# Reading a minibinder interface on a pyridoxamine 5'-phosphate oxidase family protein

The target, a pyridoxamine 5'-phosphate oxidase family protein from Gammaproteobacteria: MTTEPTTESMTQSWRVLEQQAPTLASYGKTRLDGRVAYLATIRQSGWPRTHPVTPIIGAGRCFFFADPDSPKVKDLLNVGKYCLHCGMSDNSGSSGEFQITGVAVHVTDPQTRSEAEAVSNFRPATRFVLFELRLGEVLATAYPGGRADRQRWQAAPLS

The starting design, a 63-residue minibinder: MVEELLKKLGFDQSKFNLKDVEESFESYLEKNGLTASIEEQFKKFMVQFMTQVDIFDLEELLN

The predicted pose of the binder on its target:
């Protein structure tokens, strides 16, 4: 019988990022929450695919909603590994970056969905599905005072 | 109203479930209030709404 770690032991919620790296989480929220970002998923073939999504960050979690018939849902239900990159604010070369790598979890719990809808700009169609983007690693670049400030955060395994 | 907005603004109506758009836009206005013209607010709403709907399927386009 295998005792392999669960998704929870390899990734953490947005709330853990807030607790362990509050400045980094605040920056991530300004770059992602309610803004178009780009989600990379893995097709059954193993080739990547990218999709625009609008993350919603609130209630200690990072969410997005999607039409269940979309390719990103098909990909994530097969292999939940993802990478999410924020949009670039301009072509200046110093707009900054925020990127998450982790596992997307299909949320079926009604209470959790209600929380996601409450922090969203609008209620999605009832038939749309909800994913939580759980975090394994964060890479960020900011330019305070014009100099690059690069940060890395990694979810710690549960002991 | 949503059908007229989609037509006026040049969205391909065949890409959308009209009931989905209507229900979500009504919720958008409820949560945000009327802070700009209805057209301007609909455009802002549609940016986010379109990312929830797969308007493009690259595998279909490559066929």
């Amino acid at each position: 019988m295998t005792t392999e770690p669960t998704t929870e032991s390899m990734t953490q919620s947005w709330r853990v990022l807030e607790q362990q790296a509050p400045t980094l989480a605040s920056y991530g929220k300004t770059r992602l929450d309610g803004r178009v970002a780009y989600l990379a998923t893995i097709r059954q073939s193993g080739w990547p695919r990218t999709h625009p999504v609008t993350p919603i960050i609130g209630a200690g979690r990072c969410f997005f909603f999607a039409d269940p018939d979309s390719p990103k849902v098909k990909d994530l239900l097969n292999v939940g590994k993802y990478c999410l990159h924020c949009g670039m604010s301009d072509n200046s070369g110093s707009s900054g970056e925020f990127q998450i790598t982790g596992v997307a979890v299909h949320v079926t719990d009604p209470q959790t969905r209600s929380e996601a809808e409450a922090v969203s700009n609008f209620r999605p169609a009832t038939r749309f599905v909800l994913f939580e983007l759980r975090l394994g690693e964060v890479l960020a670049t900011a330019y305070p005072g014009g100099r690059a400030d690069r940060q890395r955060w990694q979810a710690a395994p549960l002991s | 109203m949503v059908e007229e907005l989609l037509k006026k603004l040049g969205f391909d109506q065949s890409k959308f479930n009209l009931k989905d758009v209507e229900e979500s836009f009504e919720s958008y206005l409820e949560k945000n209030g009327l802070t700009a013209s209805i057209e301007e607010q609909f455009k802002k709403f549609m940016v986010q709404f379109m990312t929830q709907v797969d308007i493009f399927d690259l595998e279909e386009l490559l066929n």

The site combines a target loop running from S120 to F128, strands bearing P52, V53 and F65, and a helical patch at P71 and K72. The binder's helix 2 lies along that loop, while helix 3 reaches from the target's F122 across to the strands. All structures and effects on binding described here come from computational prediction, and none is measured.

Each candidate carries mutations chosen by a script and is compared with the parent, the best design up to that point.

## Around the target's F122

The first candidate combines S27->N in helix 2 with F45->Y in helix 3, and computed binding goes down. In the parent, both residues pack against the target's F122, and S27 also touches R123 and hydrogen-bonds to its backbone. Both replacements are larger and may crowd these contacts, but the model cannot place the candidate reliably, and neither mutation can be singled out. The starting design remains the parent.

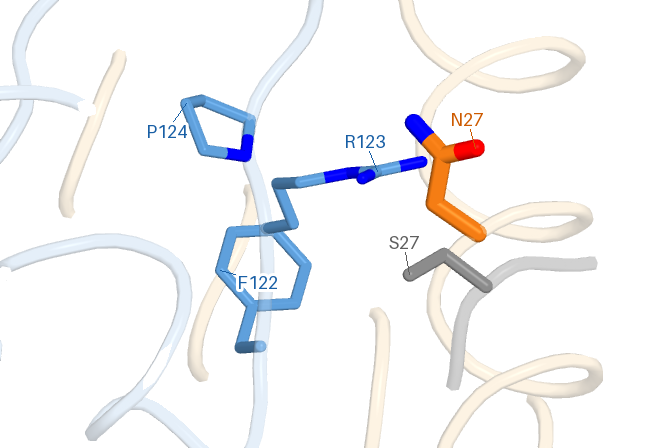
S27->N near the target's F122, R123 and P124, with the old side chain in gray, the new one in orange and target residues in blue. In every panel, a dashed line is a polar contact in that particular model; a bond that most other predictions lack is treated as absent in the text.

With F49->S, in helix 3, computed binding falls sharply. The binder's F49 rests against the target's F122, and without it no dependable complex emerges. A small polar serine presumably cannot replace the nonpolar surface of a ring. The mutation is dropped.

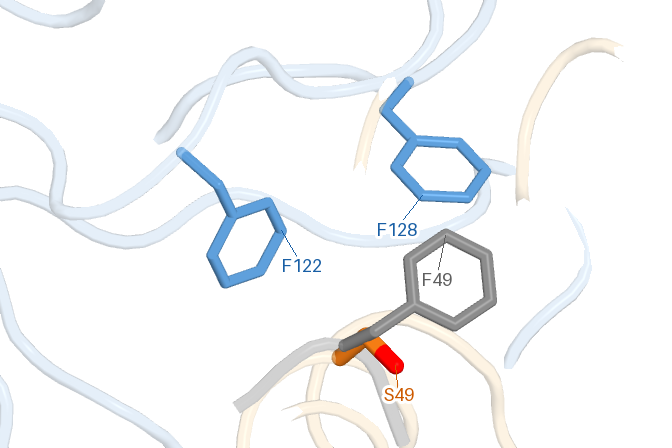
F49->S beside the target's F122 and F128.

Pairing S24->R in helix 2 with D54->I, in the loop after helix 3, is expected to reduce affinity greatly. The parent's S24 sits against the target's F122 and hydrogen-bonds to the R123 backbone, while D54 touches the target's S70 and P71. Arginine may be too bulky for the first spot, and isoleucine removes a charge from the second. With the binder's placement uncertain, either could be responsible, and neither is kept.

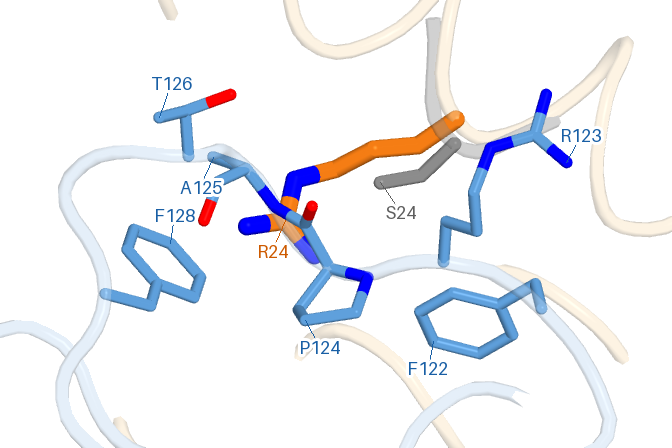
S24->R, with the candidate laid onto the parent's pose, near the target's F122, R123, A125 and F128.

## Helix 2 and the target's R127

D20->E is expected to enhance affinity. The binder's D20 already touches the target's A125 and forms a salt bridge with R127. Glutamate keeps both interactions and also packs against R127, probably because its extra methylene lets it lie alongside the arginine. Elsewhere, the binder's K31 and Q48 now pack against the target's N121, and its D57 against P71. This candidate becomes the parent.

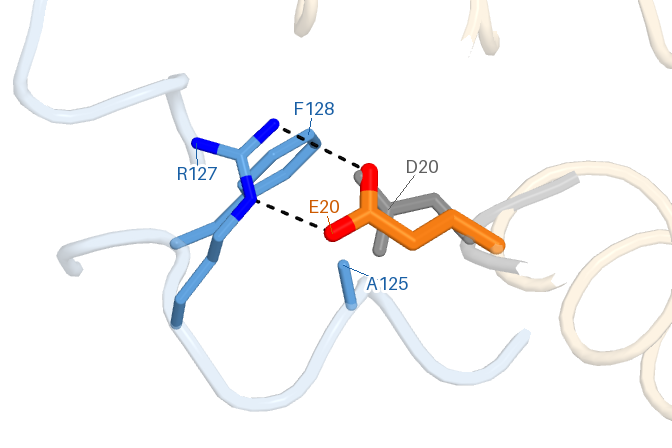
D20->E with the target's A125, R127 and F128.

## The end of helix 3

Computed binding drops steeply when V53->P is combined with E59->A. The binder's V53, just past helix 3, leans on the target's F128, whereas E59 in helix 4 has no lasting contact. Proline restricts the backbone and could distort this turn, though that is only an inference from a double mutant with no trustworthy pose. The parent is unchanged.

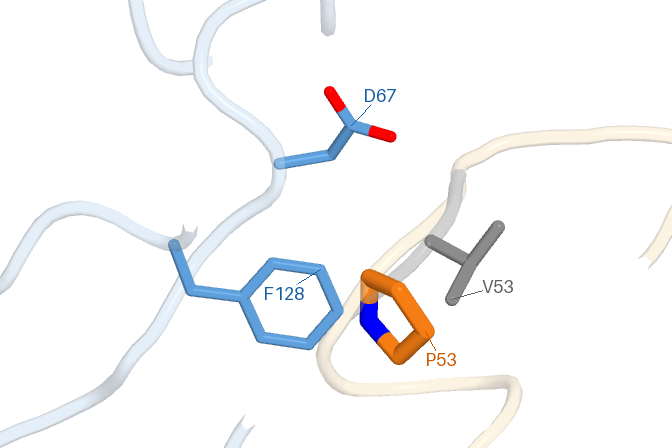
V53->P next to the target's D67 and F128.

Q52->G also sends computed binding far down. The parent's Q52 nestles among the target's F65, F122 and F128, and its backbone hydrogen-bonds to that of D67. Glycine removes the side chain and tends to loosen a helix, so both the packing and the backbone geometry may suffer. The model finds no convincing complex, and glutamine stays.

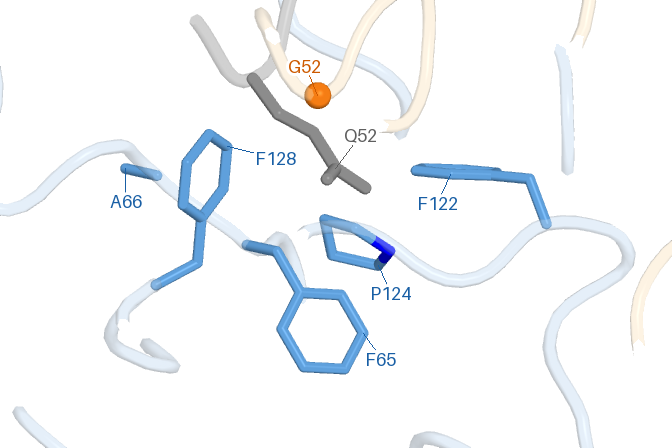
Q52->G among the target's F65, A66, F122, P124 and F128.

## Contacts along the target's loop and P71

For K31->F, in helix 2, computed binding goes down. The parent's lysine hydrogen-bonds to the backbones of the target's E117 and S120 and packs against N121. Phenylalanine touches N121 and F122 but cannot make those bonds. The binder also loses packing from S27 to the target's F122 and from Q48 to N121, while its F56 gains a contact with P52. A hydrogen-bond donor appears to be worth more here than a ring, and K31 is retained.

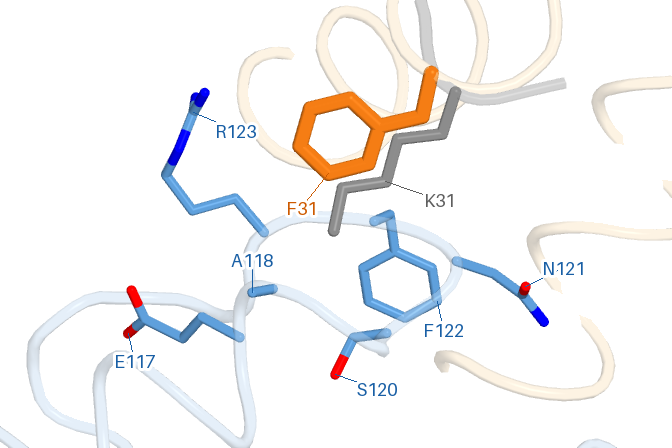
K31->F beside the target's E117, A118 and S120 through R123.

F45->Y together with D54->T is expected to reduce affinity substantially. In this parent, F45 packs against the target's F122, and D54 only grazes S70, P71 and K72. The candidate has no reliable pose to inspect. Both positions have appeared in earlier candidates that lost ground, but always with a second mutation, so their separate costs are unknown. Both changes are discarded.

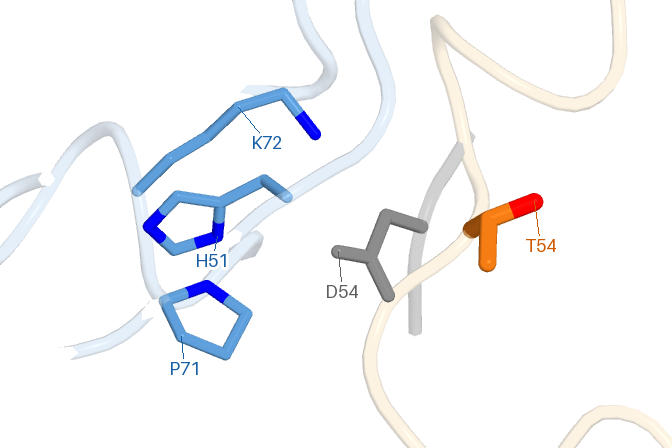
D54->T near the target's H51, P71 and K72.

S24->P lowers computed binding. Proline still touches the target's F122, but the serine's hydrogen bond to the R123 backbone disappears. That loss is a plausible cause, as is the strain of a proline within helix 2. The parent keeps S24.

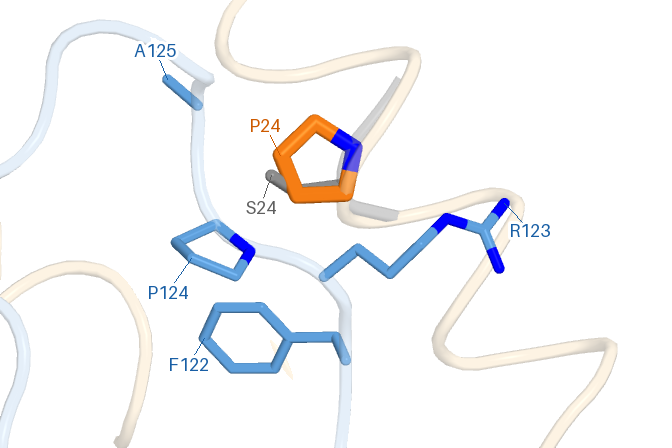
S24->P against the target's F122, R123, P124 and A125.

## The aromatic pocket of F65, F122 and F128

With Q52->L and L58->E, computed binding goes up. Leucine keeps the glutamine's contacts with the target's F65, F122 and F128, along with the backbone bond to D67, and its hydrocarbon side chain plausibly suits those rings better than an amide does. In helix 4, L58 has no stable contact, while E58 just brushes the target's K74.

The binder's K31 adds a bond to the target's A118 backbone and packing on F122. Meanwhile, the binder's S27 and Q48 lose their packing on F122, and D57 its packing on P71. The gain cannot be divided between the mutations, and both enter the new parent.

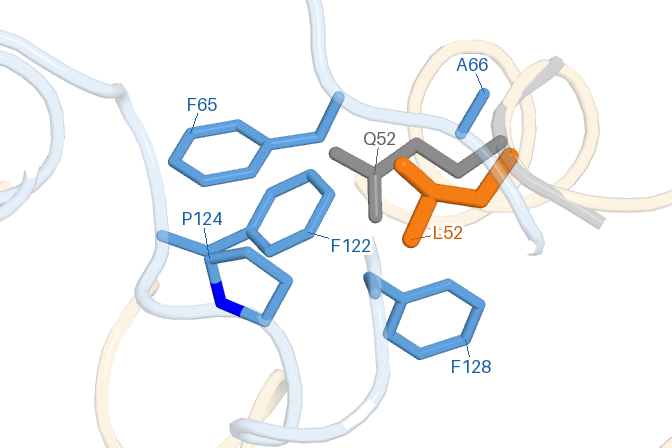
Q52->L among the target's F65, A66, F122, P124 and F128.

The candidate with M50->A and L52->E is expected to reduce affinity. Binder position 50 makes no persistent target contact with either side chain. E52 preserves the leucine's contacts, so the explanation may lie in the cost of burying a charge among phenylalanines, although M50->A could contribute. The binder's S27 and Q48 regain the target's F122, and Q48 bonds to S120, but K31 loses its bond to A118, and K31 and Q48 stop packing on N121. The parent stands.

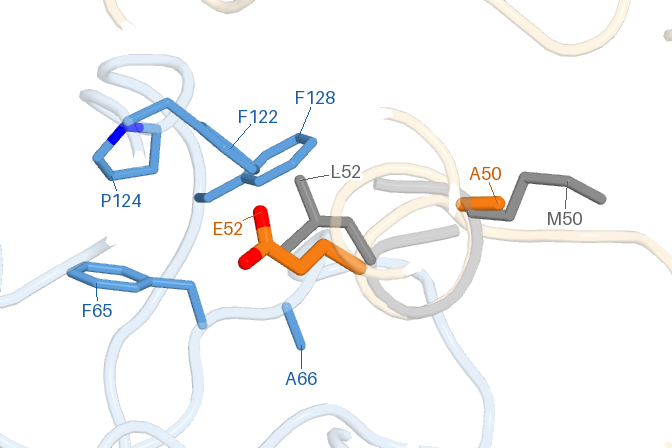
L52->E and M50->A, shown with the target's F65, A66, F122, P124 and F128.

Introducing F49->Y and V53->F raises computed binding. Y49 keeps a ring against the target's F122. F53 retains the valine's contact with F128, extends to D67 and hydrogen-bonds through its backbone to K72. The binder's L52 backbone also bonds to the target's K72, its D54 bonds to H51 and its K31 packs on S120, though Y28 leaves F122. The larger residue at 53 may seat this end of the binder more snugly, but neither mutation is tested alone. Both are carried forward.

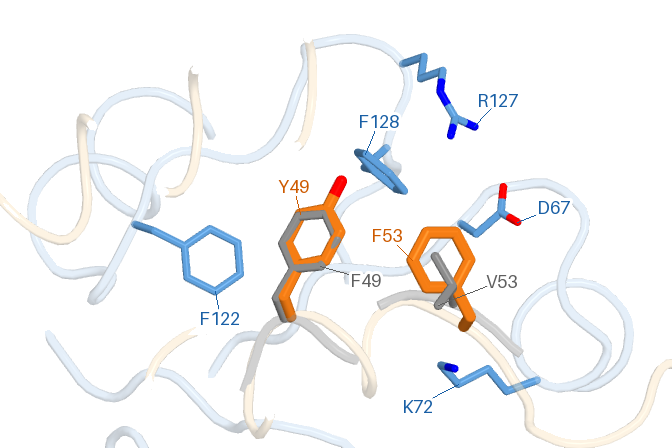
V53->F and F49->Y with the target's D67, K72, F122, R127 and F128.

## The rim of the interface

Q41->L with F56->Y leaves computed binding essentially unchanged. Binder position 41, in helix 3, has no regular target contact before or after, and either ring at loop position 56 only skims the target's P71. Such peripheral residues probably have little to gain or lose. The parent is kept.

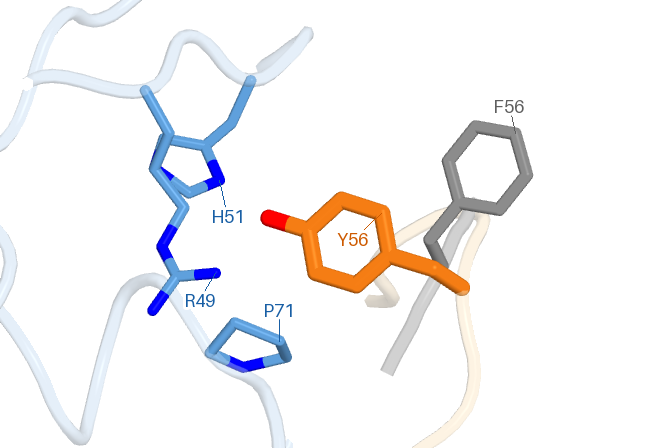
F56->Y near the target's R49, H51 and P71.

Computed binding holds about level with L61->E and N63->Q. The parent's L61, in helix 4, packs against the target's R49, but glutamate forms no lasting contact there despite its complementary charge. The binder's terminal residue stays unengaged in both forms. The leucine contact seems dispensable, yet the pair offers no advantage and is not adopted.

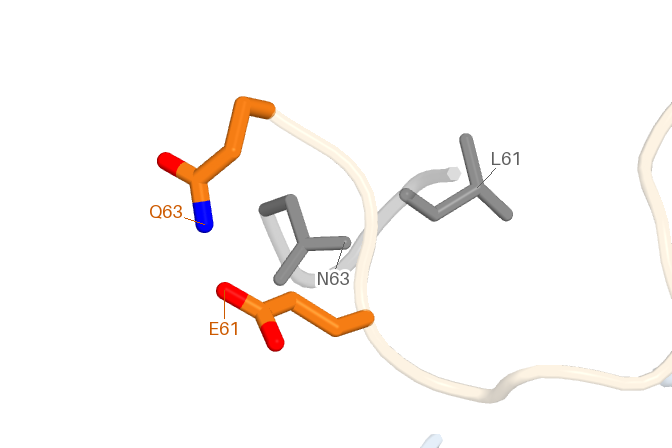
L61->E and N63->Q, with the parent laid onto the new pose and no target residue close enough to be drawn.

## The target's loop and neighboring strands

E20->F is expected to reduce affinity severely. The parent's glutamate packs against the target's A125 and R127 and pairs with the arginine's charge. Phenylalanine cannot form that salt bridge, and the binder's placement becomes uncertain. Since both aspartate and glutamate support a complex, negative charge is probably what this position needs. E20 stays.

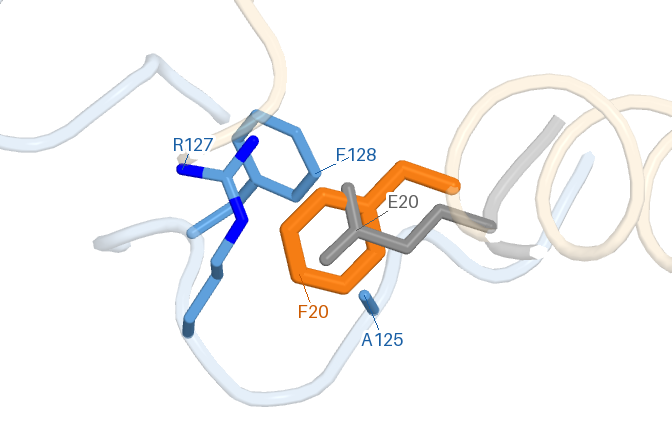
E20->F, with the candidate laid onto the parent's pose, beside the target's A125, R127 and F128.

Q48->F, in helix 3, makes little difference to computed binding. Glutamine packs against the target's T54 and N121 and hydrogen-bonds to N121. Phenylalanine keeps T54 and exchanges N121 for V36, while the binder's N32 loses its bond to the N121 backbone. New nonpolar packing may roughly offset the lost polar contacts. The parent retains Q48.

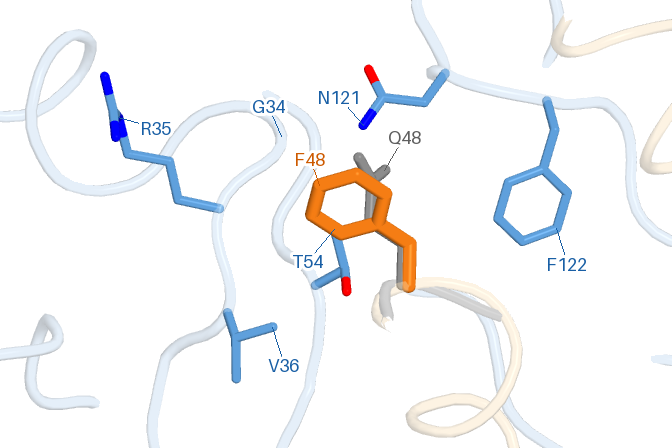
Q48->F among the target's G34, R35, V36, T54, N121 and F122.

Computed binding declines with K31->Y and L52->T. Y31 still packs on the target's S120 and N121, but gives up F122 and the lysine's bonds to the E117, A118 and S120 backbones. It does remove a positive charge from near the target's R123. T52 keeps the target's F65, F128 and D67 and gains A66, but loses F122 and the bond to K72. The binder's Y49 picks up F128. Losses at either mutated position could explain the decline, and neither change is kept.

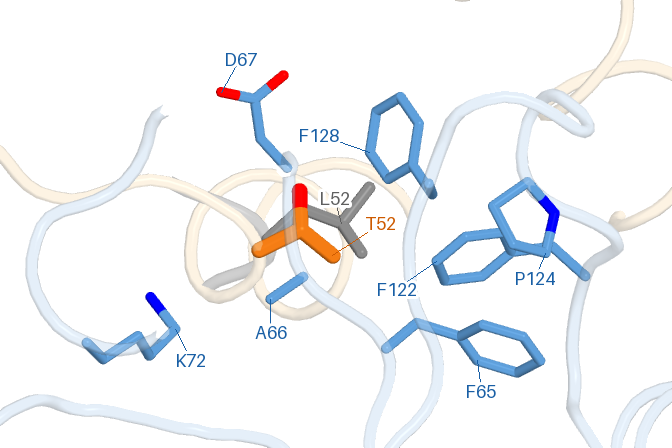
L52->T with the target's F65, A66, D67, K72, F122, P124 and F128.

Combining F45->A with F53->Q brings a large fall in computed binding. The parent's F45 rests on the target's F122, while F53 packs on D67 and F128 and bonds through its backbone to K72. Removing both rings probably strips away too much nonpolar surface, but no credible pose shows which matters more. The parent carries on.

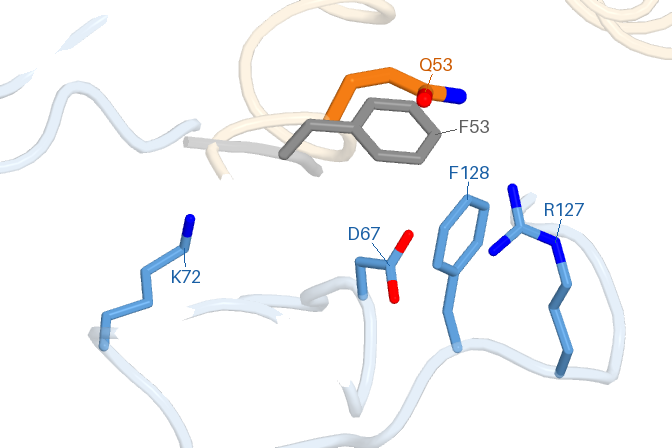
F53->Q near the target's D67, K72, R127 and F128.

Q48->M with L52->D is expected to reduce affinity by a wide margin. M48 keeps packing on the target's T54 and N121 and adds F122, but loses the hydrogen bond to N121. D52 retains F128 and the D67 backbone bond while losing F65, F122 and K72. The binder's S27 regains the target's F122, but E30 loses its salt bridge with R123, and K31 its A118 bond and S120 packing. Because position 48 tolerates phenylalanine, the short, charged aspartate is the likelier cause, though it is not isolated. The candidate is set aside.

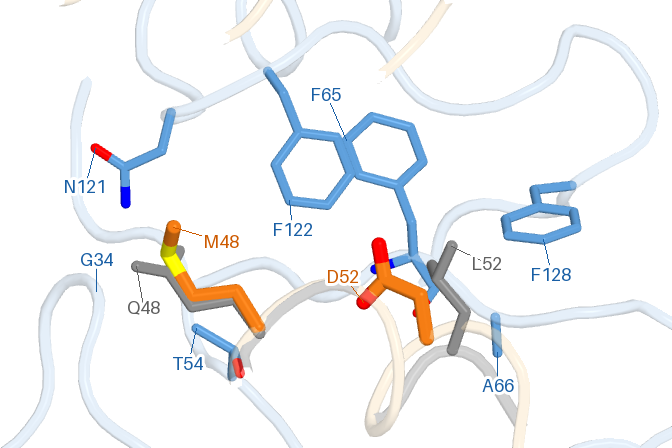
L52->D and Q48->M with the target's G34, T54, F65, A66, N121, F122 and F128.

## What the target asks of a binder

The best design overall: MVEELLKKLGFDQSKFNLKEVEESFESYLEKNGLTASIEEQFKKFMVQYMTLFDIFDEEELLN

It carries D20->E, F49->Y, Q52->L, V53->F and L58->E. Its computed binding is far above that of the starting design, and its interface is predicted with confidence.

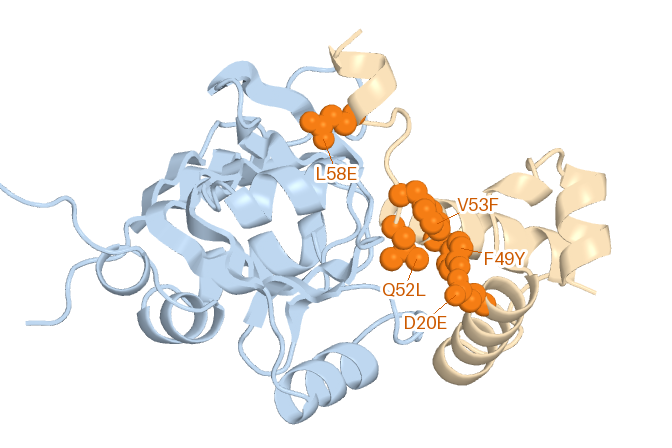
The whole final complex, with the target in pale blue, the binder in pale orange and side chains that differ from the start as orange spheres.

The predictions favor a nonpolar core against the target's F65, F122 and F128: leucine at binder position 52 and aromatic rings at 45, 49 and 53. Serine at 49 and glycine at 52 are each very costly alone. Evidence from paired mutations also argues against acids or threonine at 52, proline or glutamine at 53, and alanine or tyrosine at 45.

Along the target's loop, the predictions favor polar partners. Binder position 20 needs an acid for R127, preferably glutamate. Position 24 suits a serine that bonds to the R123 backbone, and 31 a lysine that bonds to the backbones of E117, A118 and S120. Rings at 20 or 31 and proline at 24 are best avoided.

The modelled interface also uses the binder's S27 and E30 at the target's R123, T51 at T54, D54 at H51 and K72, and E58 at K74, though their individual worth is untested. Binder positions 41, 48, 56, 61 and 63 accept the substitutions described above with little predicted effect when the core is left intact.